# Mutational analysis of a minibinder against a LOXL2 SRCR domain

The binder covered a surface formed by a short helix and neighboring loops on an SRCR domain of human lysyl oxidase homolog 2 (LOXL2). Aliphatic and aromatic side chains lay at the center of this surface, with lysines and arginines around its rim. The binder was a helical protein of 90 residues that faced the target mainly with its second and third helices.

Target sequence: IRAILSTYRKRTPVMEGYVEVKEGKTWKQICDKHWTAKNSRVVCGMFGFPGERTYNTKVYKMFASRRKQRYWPFSMDCTGTEAHISSCKLGPQVSLDPMKNVTCENGLPAVVSCV

Starting binder sequence: SKKEIEEVREKFMGEVLQPYLKQIKSEEIREDIEILLSLTLEFSVSDPEALRVAREMFEDILKDNYSEEETREIMKELDRAVAILIRRAQ

This is the structural model for those sequences.
């Protein structure tokens, strides 16, 4: 599993964007229902930022909501001290459809803003 | 108002963006540009911080697809459209 910030925009002193994981050949977004500040800390640390901020991410979330979304079925359960988000334990699955579909009910794609 | 935002958006699309959008082969990229335009105009009257972010995303996608001069021209017209909506909301 690889993770990136898609729609990444690095601006001094800020970097922000979507968190995606690659599964096979496709990139999947992560549902924000179980997303925590500790997860954001780990992602921002991967890119060398000292921290994360509570930033207005609704533009990224609204943009994503007007497009077809593909979600990874798991949540991340980071302690906040991991060097890479791939080292975090997996948390609860965000949606179980006995037929197949992974959905982010009442949620939107996870976004981070790094300072 | 929603009606006023839609009027400004349609005018911008027809008078400013149409020739630039014809240059784009990807329907996905054209749709993204249109979505970001709509969000920028919607936030112009409702959320100044969101407006700033939406404007930045709109400019970034233009920079990926057009020259620096073309991007500057489009952004100048966008800023005029935003100013119109802000003034009318007062």
């Amino acid at each position: 599993i690889r993770a990136i910030l898609s729609t990444y925009r690095k601006r001094t002193p800020v970097m922000e964007g979507y968190v995606e994981v690659k599964e096979g050949k496709t990139w999947k977004q992560i549902c924000d229902k179980h997303w925590t500040a500790k997860n954001s800390r780990v992602v921002c640390g991967m890119f060398g930022f000292p921290g994360e901020r509570t930033y207005n991410t609704k533009v990224y979330k609204m943009f994503a909501s007007r497009r077809k979304q593909r979600y990874w079925p798991f949540s991340m359960d980071c302690t906040g001290t991991e060097a890479h988000i791939s080292s975090c334990k997996l948390g609860p699955q965000v949606s179980l459809d006995p037929m197949k579909n992974v959905t982010c009910e009442n949620g939107l794609p996870a976004v981070v803003s790094c300072v | 108002s929603k009606k006023e935002i839609e009027e400004v958006r349609e005018k911008f699309m027809g008078e400013v963006l149409q020739p630039y959008l014809k240059q784009i082969k990807s329907e996905e990229i054209r749709e993204d540009i249109e979505i970001l335009l709509s969000l920028t105009l919607e936030f112009s009257v409702s959320d100044p911080e969101a407006l700033r972010v939406a404007r930045e995303m709109f400019e970034d996608i233009l920079k990926d697809n057009y020259s620096e001069e073309e991007t500057r021209e489009i952004m100048k017209e966008l800023d005029r459209a935003v100013a119109i909506l802000i003034r009318r909301a007062q």

In the starting complex, binder I35, L36, L39, F43, V53 and M57 lay over a patch that included target V59, Y60, M62 and F63. Acidic binder residues paired with target R9, R11, K58, R66 and R67.

All structures and outcomes described here were predicted by a model, and none was measured experimentally. Each variant was compared with its parent, the best design at that point.

## The helical face and its charged rim

The I35V/L36W variant, altered in helix 2, scored below the starting design. Valine at position 35 kept the contacts with target F63 and R66 and added R67. Binder L36 had rested against target F63, and tryptophan extended to Y8 and V59 as well. However, binder M57 lost target F63, and binder D60 lost its salt bridge to target R9. The bulky indole may have disturbed its neighbors, although the two mutations were not separated.

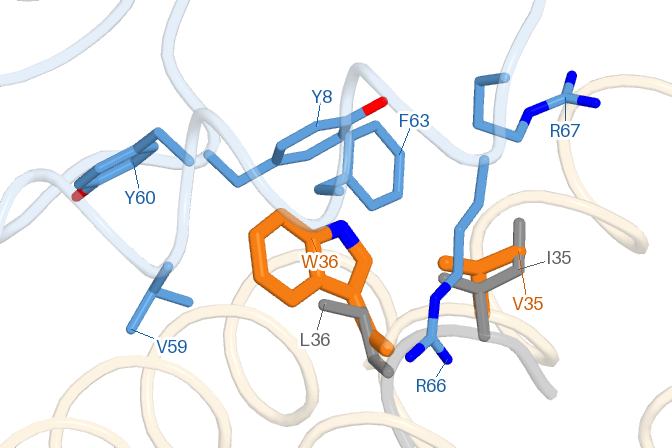
I35V/L36W is shown with the old side chains in gray, the new ones in orange and target residues, including Y8, V59, F63, R66 and R67, in blue. In every panel, a dashed line is a polar contact in that particular model; some don't hold up in repeat predictions, and the text doesn't count them.

E28W/R52E also ranked lower than the starting design. In helix 2, binder E28 had formed a salt bridge with target R67, which tryptophan only grazed. In helix 3, binder R52 had hydrogen-bonded to target Y55, whereas glutamate made no lasting contact. Either lost polar interaction could have contributed, as could the accompanying loss of the bridge between binder D60 and target R9.

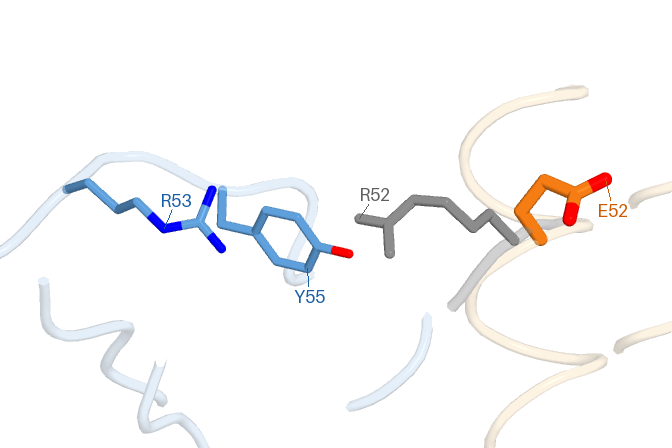
R52E is shown beside target R53 and Y55.

The helix 3 pair E56A/E59R scored about level with the parent and was not kept. Alanine gave up the salt bridge from binder E56 to target R11, and position 59 stayed out of steady contact with either side chain. Binder L36, M57 and D60 gained contacts with target Y8, so the bridge was perhaps dispensable or its loss offset.

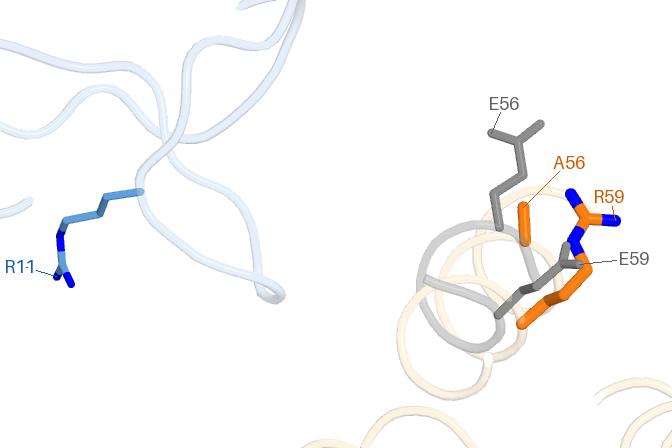
E56A/E59R is shown with target R11.

D32N/K63R was predicted to bind better and became the parent. In helix 2, binder D32 had lain against target F63 and formed a salt bridge with R67. Asparagine kept F63, hydrogen-bonded to R67, and reached target Y8, forming a hydrogen bond to its backbone. Unlike a carboxylate, an amide can donate as well as accept hydrogen bonds, which may suit a position between the target's loop and helix. Binder E31 also gained a salt bridge to target R67. Binder position 63, in helix 3, had no persistent contact before or after, making D32N the likelier contributor, though this variant did not isolate it.

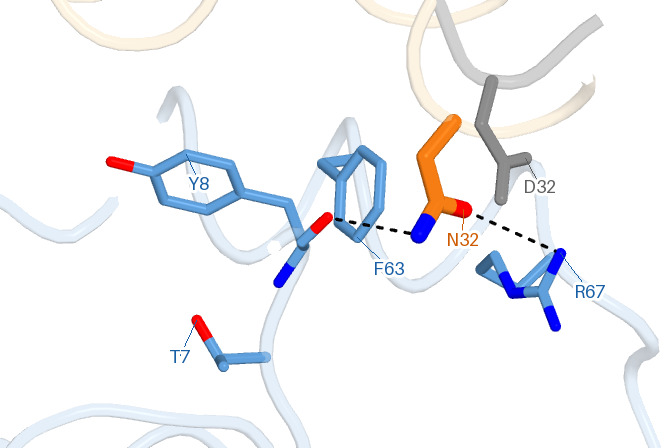
D32N is shown among target T7, Y8, F63 and R67.

Adding S26D/V53Q was computed to be favorable, and both mutations were carried forward. Binder S26, in the loop before helix 2, had made no stable contact, while aspartate formed a salt bridge with target K10. In helix 3, glutamine at position 53 touched target V59 as valine had. The added charge pair on the basic rim offered a plausible explanation, but the gain could not be assigned to either mutation alone.

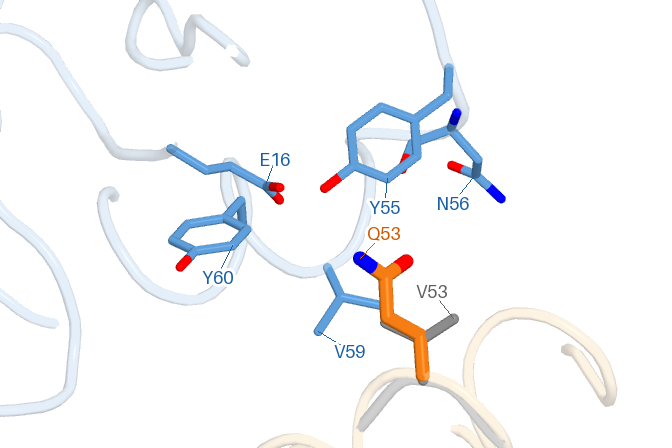
V53Q is shown with target E16, Y55, N56, V59 and Y60.

## Around target V59 and the R9 loop

L51F/Q53I, in helix 3, was expected to be a weaker binder than the new parent. Neither side chain at position 51 engaged the target, and isoleucine at 53 preserved the contact with target V59. Elsewhere, binder N32 lost its hydrogen bond to target R67, and binder M57 parted from target V59. The contacts at the mutated positions did not themselves explain the decline.

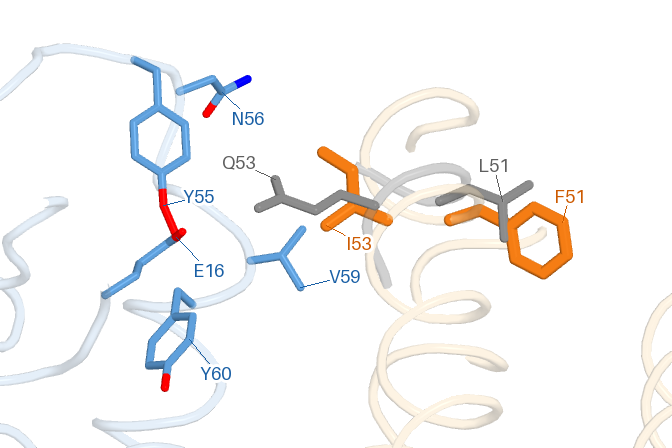
L51F/Q53I is shown with target residues including Y55, N56 and V59.

F43I left the ranking essentially unchanged and was not retained. Near the end of helix 2, binder F43 had covered target K58, V59 and M62. Isoleucine lost K58 but kept the hydrophobic partners, suggesting that an aromatic ring was not essential there.

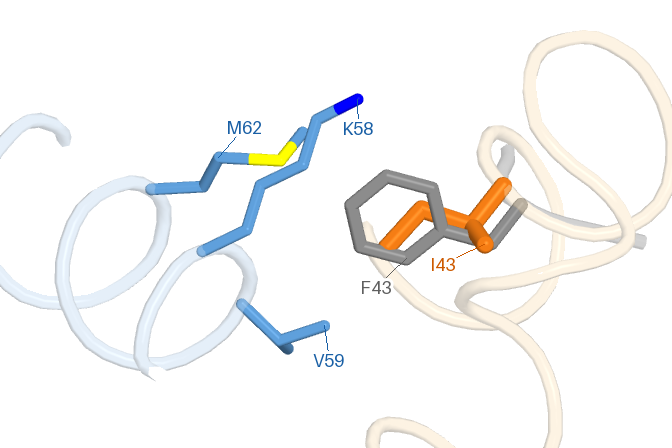
F43I is shown against target K58, V59 and M62.

E31Q/D60E was computed to be neutral, and the parent stood. Glutamine at position 31 in helix 2 reduced a salt bridge with target R67 to a marginal contact. In helix 3, glutamate at position 60 preserved the hydrogen bond to target Y8 and the salt bridge to R9, though it no longer lay against Y8. The longer acid appeared to be tolerated, and the E31 bridge seemed to add little.

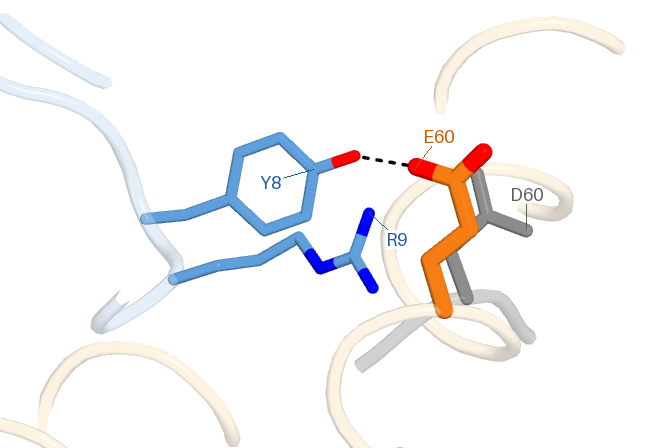
D60E is shown next to target Y8 and R9.

The single mutation D64Y was predicted to bind worse. Binder D64, in helix 3, had formed a salt bridge with target R9. Tyrosine instead touched target T12 and hydrogen-bonded to the backbone of R11. These contacts apparently did not make up for removing a negative charge beside a strongly basic loop.

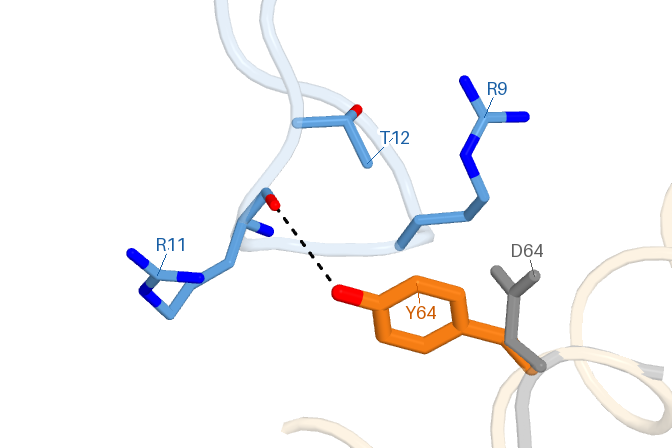
D64Y is shown with target R9, R11 and T12.

F43Y/D60Y ranked alongside the parent and was not carried forward. Tyrosine at binder position 43 retained target V59 but lost K58 and M62. Tyrosine at binder position 60 still leaned on target R9, without the salt bridge or the hydrogen bond to Y8. The contacts did not explain why these losses cost so little.

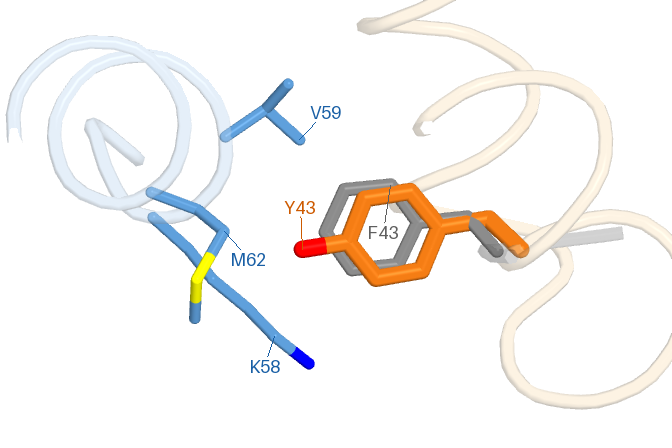
F43Y is shown beside target K58, V59 and M62.

Q53E/D64E probably ranked lower than the parent. Glutamate at position 53 still met target V59, but placed a negative charge close to target E16. Glutamate at 64 kept the salt bridge to target R9 and added hydrogen bonds to the backbone of K10 and R11. Binder E28 lost its bridge to target K10, and binder F43 lost target K58. Repulsion at position 53 may have outweighed the new bonds, but both the outcome and its cause were uncertain.

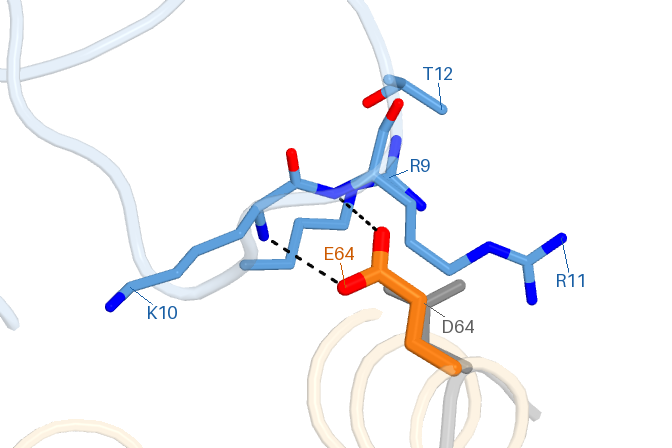
D64E is shown along target R9, K10, R11 and T12.

## Around target Y8 and F63 and the adjoining rim

N32W/A54N was computed to be unfavorable. Tryptophan replaced the hydrogen bonds of binder N32 with a broad contact across target Y8, Y18, V59, Y60 and F63, and the binder shifted on the target. Binder E28 lost its salt bridges to target K10 and R67, and binder L36 lost target Y8. In helix 3, A54 had just brushed target V59, and asparagine had no consistent partner. The large ring may have forced a less suitable arrangement, although an effect of A54N could not be excluded.

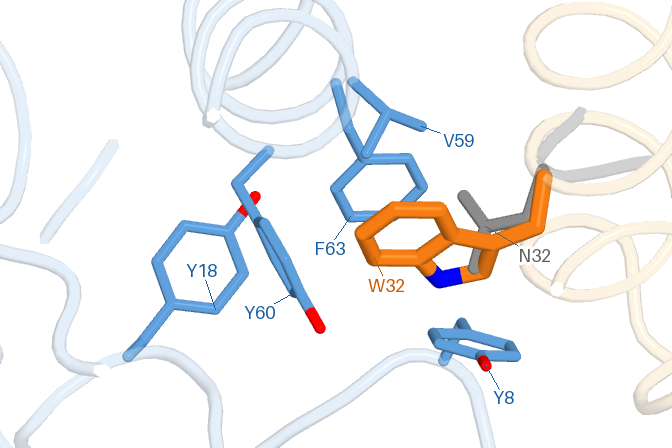
N32W is shown with target Y8, Y18, V59, Y60 and F63, with the old binder superimposed on the new pose.

The helix 2 variant N32D/S38D probably scored below the parent. Aspartate at position 32 kept target F63 and formed a salt bridge with R67, but lost the hydrogen bond to the Y8 backbone. Position 38 had only a glancing contact with target R66 in either form. The bridges from binder D26 to target K10 and from binder E31 to target R67 also disappeared, suggesting that extra negative charge did not necessarily improve pairing with the basic rim.

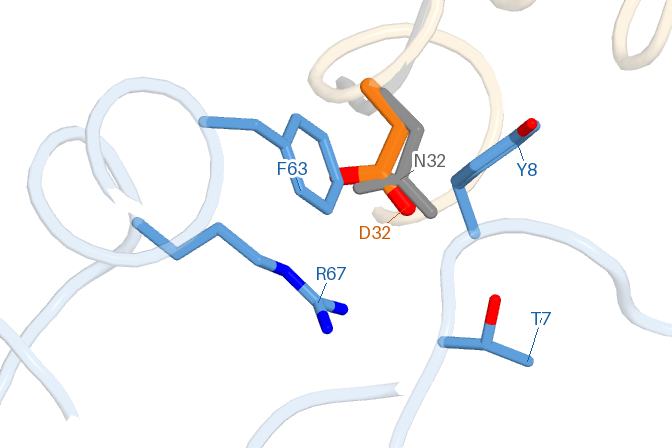
N32D is shown among target T7, Y8, F63 and R67.

With D64W, the design was expected to be a weaker binder. Tryptophan lay against target R9 and T12 but could not form the salt bridge that aspartate had made with R9. Both aromatic replacements had thus been unfavorable, consistent with a preference for an acid at this position.

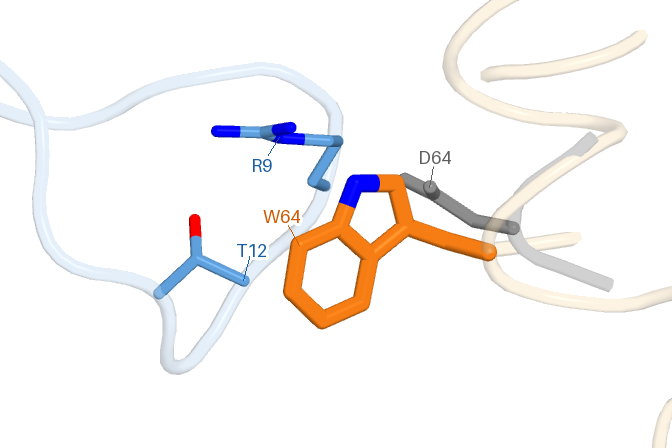
D64W is shown next to target R9 and T12.

Q53I alone scored above the parent and replaced it. Glutamine had contacted target V59, while isoleucine lay against both V59 and N56. A branched nonpolar side chain plausibly fitted this edge of the hydrophobic patch without burying a polar group or bringing a charge near target E16. Because L51F/Q53I had ranked lower against the same parent, that earlier decline pointed to L51F, either by itself or in combination with the isoleucine.

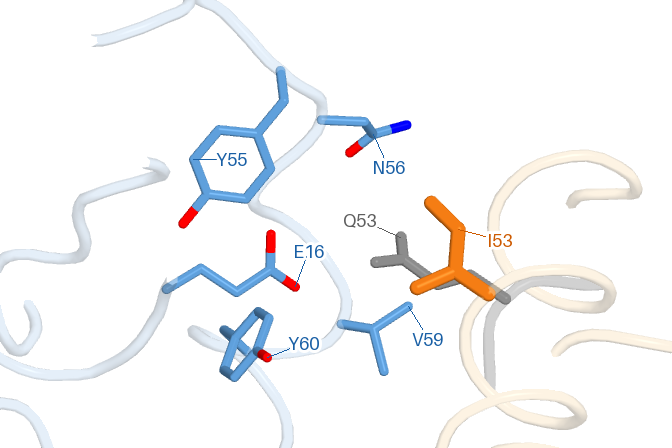
Q53I is shown with target E16, Y55, N56, V59 and Y60.

## The outer helices and the center of helix 2

Q18N/K76R made no appreciable difference to predicted binding and was not kept. These binder positions, in helices 1 and 4 respectively, had no sustained contact with the target before or after the conservative substitutions.

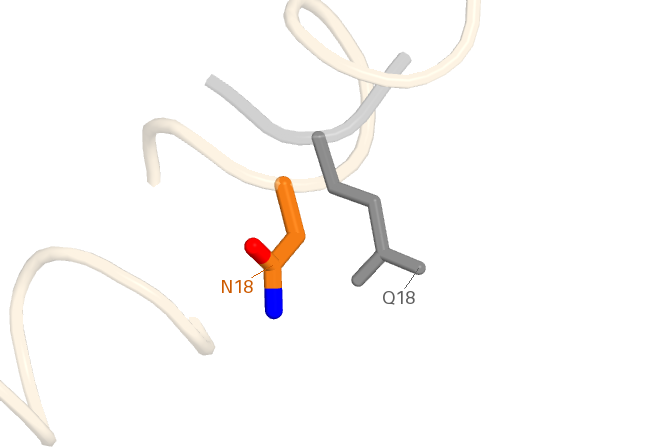
Q18N is shown with no target residue close enough to be drawn.

L36M ranked far lower than the parent. Binder L36 had sat against both target Y8 and F63, whereas methionine retained only F63. Contacts were also lost from binder E28 to target K10, binder F43 to target M62, and binder I53 to target N56. Since methionine is also hydrophobic, the result suggested that the compact, branched shape of leucine mattered. The earlier variant containing L36W fitted this reading, having scored lower even though tryptophan reached both rings.

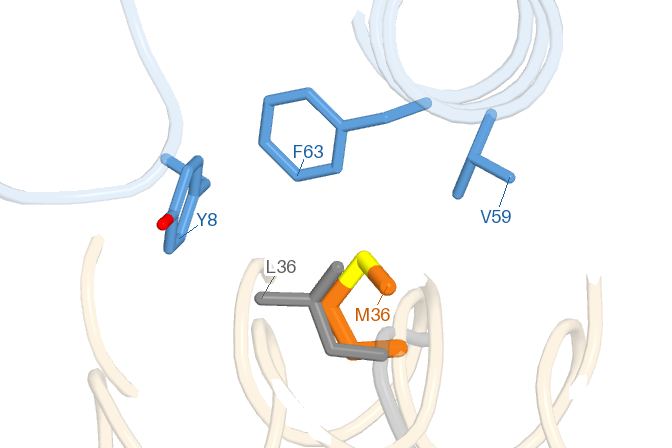
L36M is shown against target Y8, V59 and F63.

The single reversion N32D was predicted to bind far worse. Aspartate stayed against target F63 and exchanged the hydrogen bond to R67 for a salt bridge, but lost the bond to the Y8 backbone. Binder D26 and E28 both lost their bridges to target K10, although E28 gained one to R11. This variant isolated the value of asparagine, whose amide probably helped hold the target loop against the binder's nearby acids.

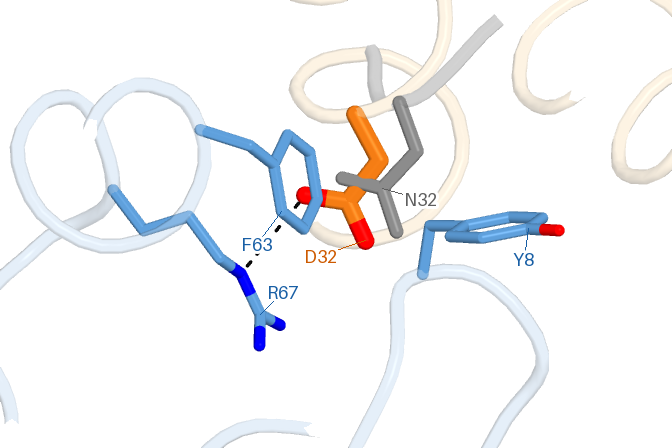
N32D is shown with target Y8, F63 and R67.

## The resulting interface

The best design was the variant obtained with Q53I alone. Relative to the starting sequence it carried S26D/D32N/V53I/K63R. It ranked far higher than the start, and its interface was predicted with confidence.

Final binder sequence: SKKEIEEVREKFMGEVLQPYLKQIKDEEIRENIEILLSLTLEFSVSDPEALRIAREMFEDILRDNYSEEETREIMKELDRAVAILIRRAQ

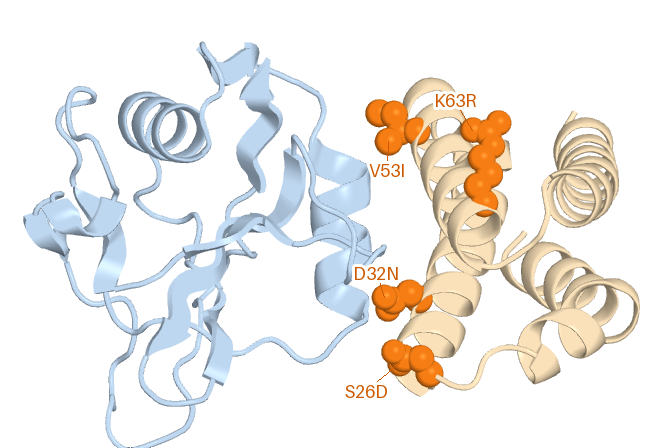
The whole final complex is shown with the target in pale blue, the binder in pale orange and the side chains that differ from the start as orange spheres.

The predictions favored a binder with closely fitting nonpolar side chains over target Y8, V59, M62 and F63. The clearest preferences were leucine at binder position 36, against target Y8 and F63, and asparagine at 32, linking the target Y8 backbone to R67. Isoleucine was favored over glutamine at binder position 53, against target N56 and V59. Binder I35, L39, F43 and M57 completed the hydrophobic face. Of these, position 43 tolerated isoleucine, and L39 and M57 were never varied.

At the rim, the predictions favored an acid at binder position 64, facing target R9, and were consistent with acids at 26 and 28, facing target K10 and R67. The charges at binder positions 31, 56 and 60 appeared more negotiable. The changes most clearly disfavored were methionine at 36, aspartate at 32 and aromatic residues at 64. Paired mutations gave less direct grounds for avoiding tryptophan at 28, 32 or 36, phenylalanine at 51, and an acid at 53 near target E16.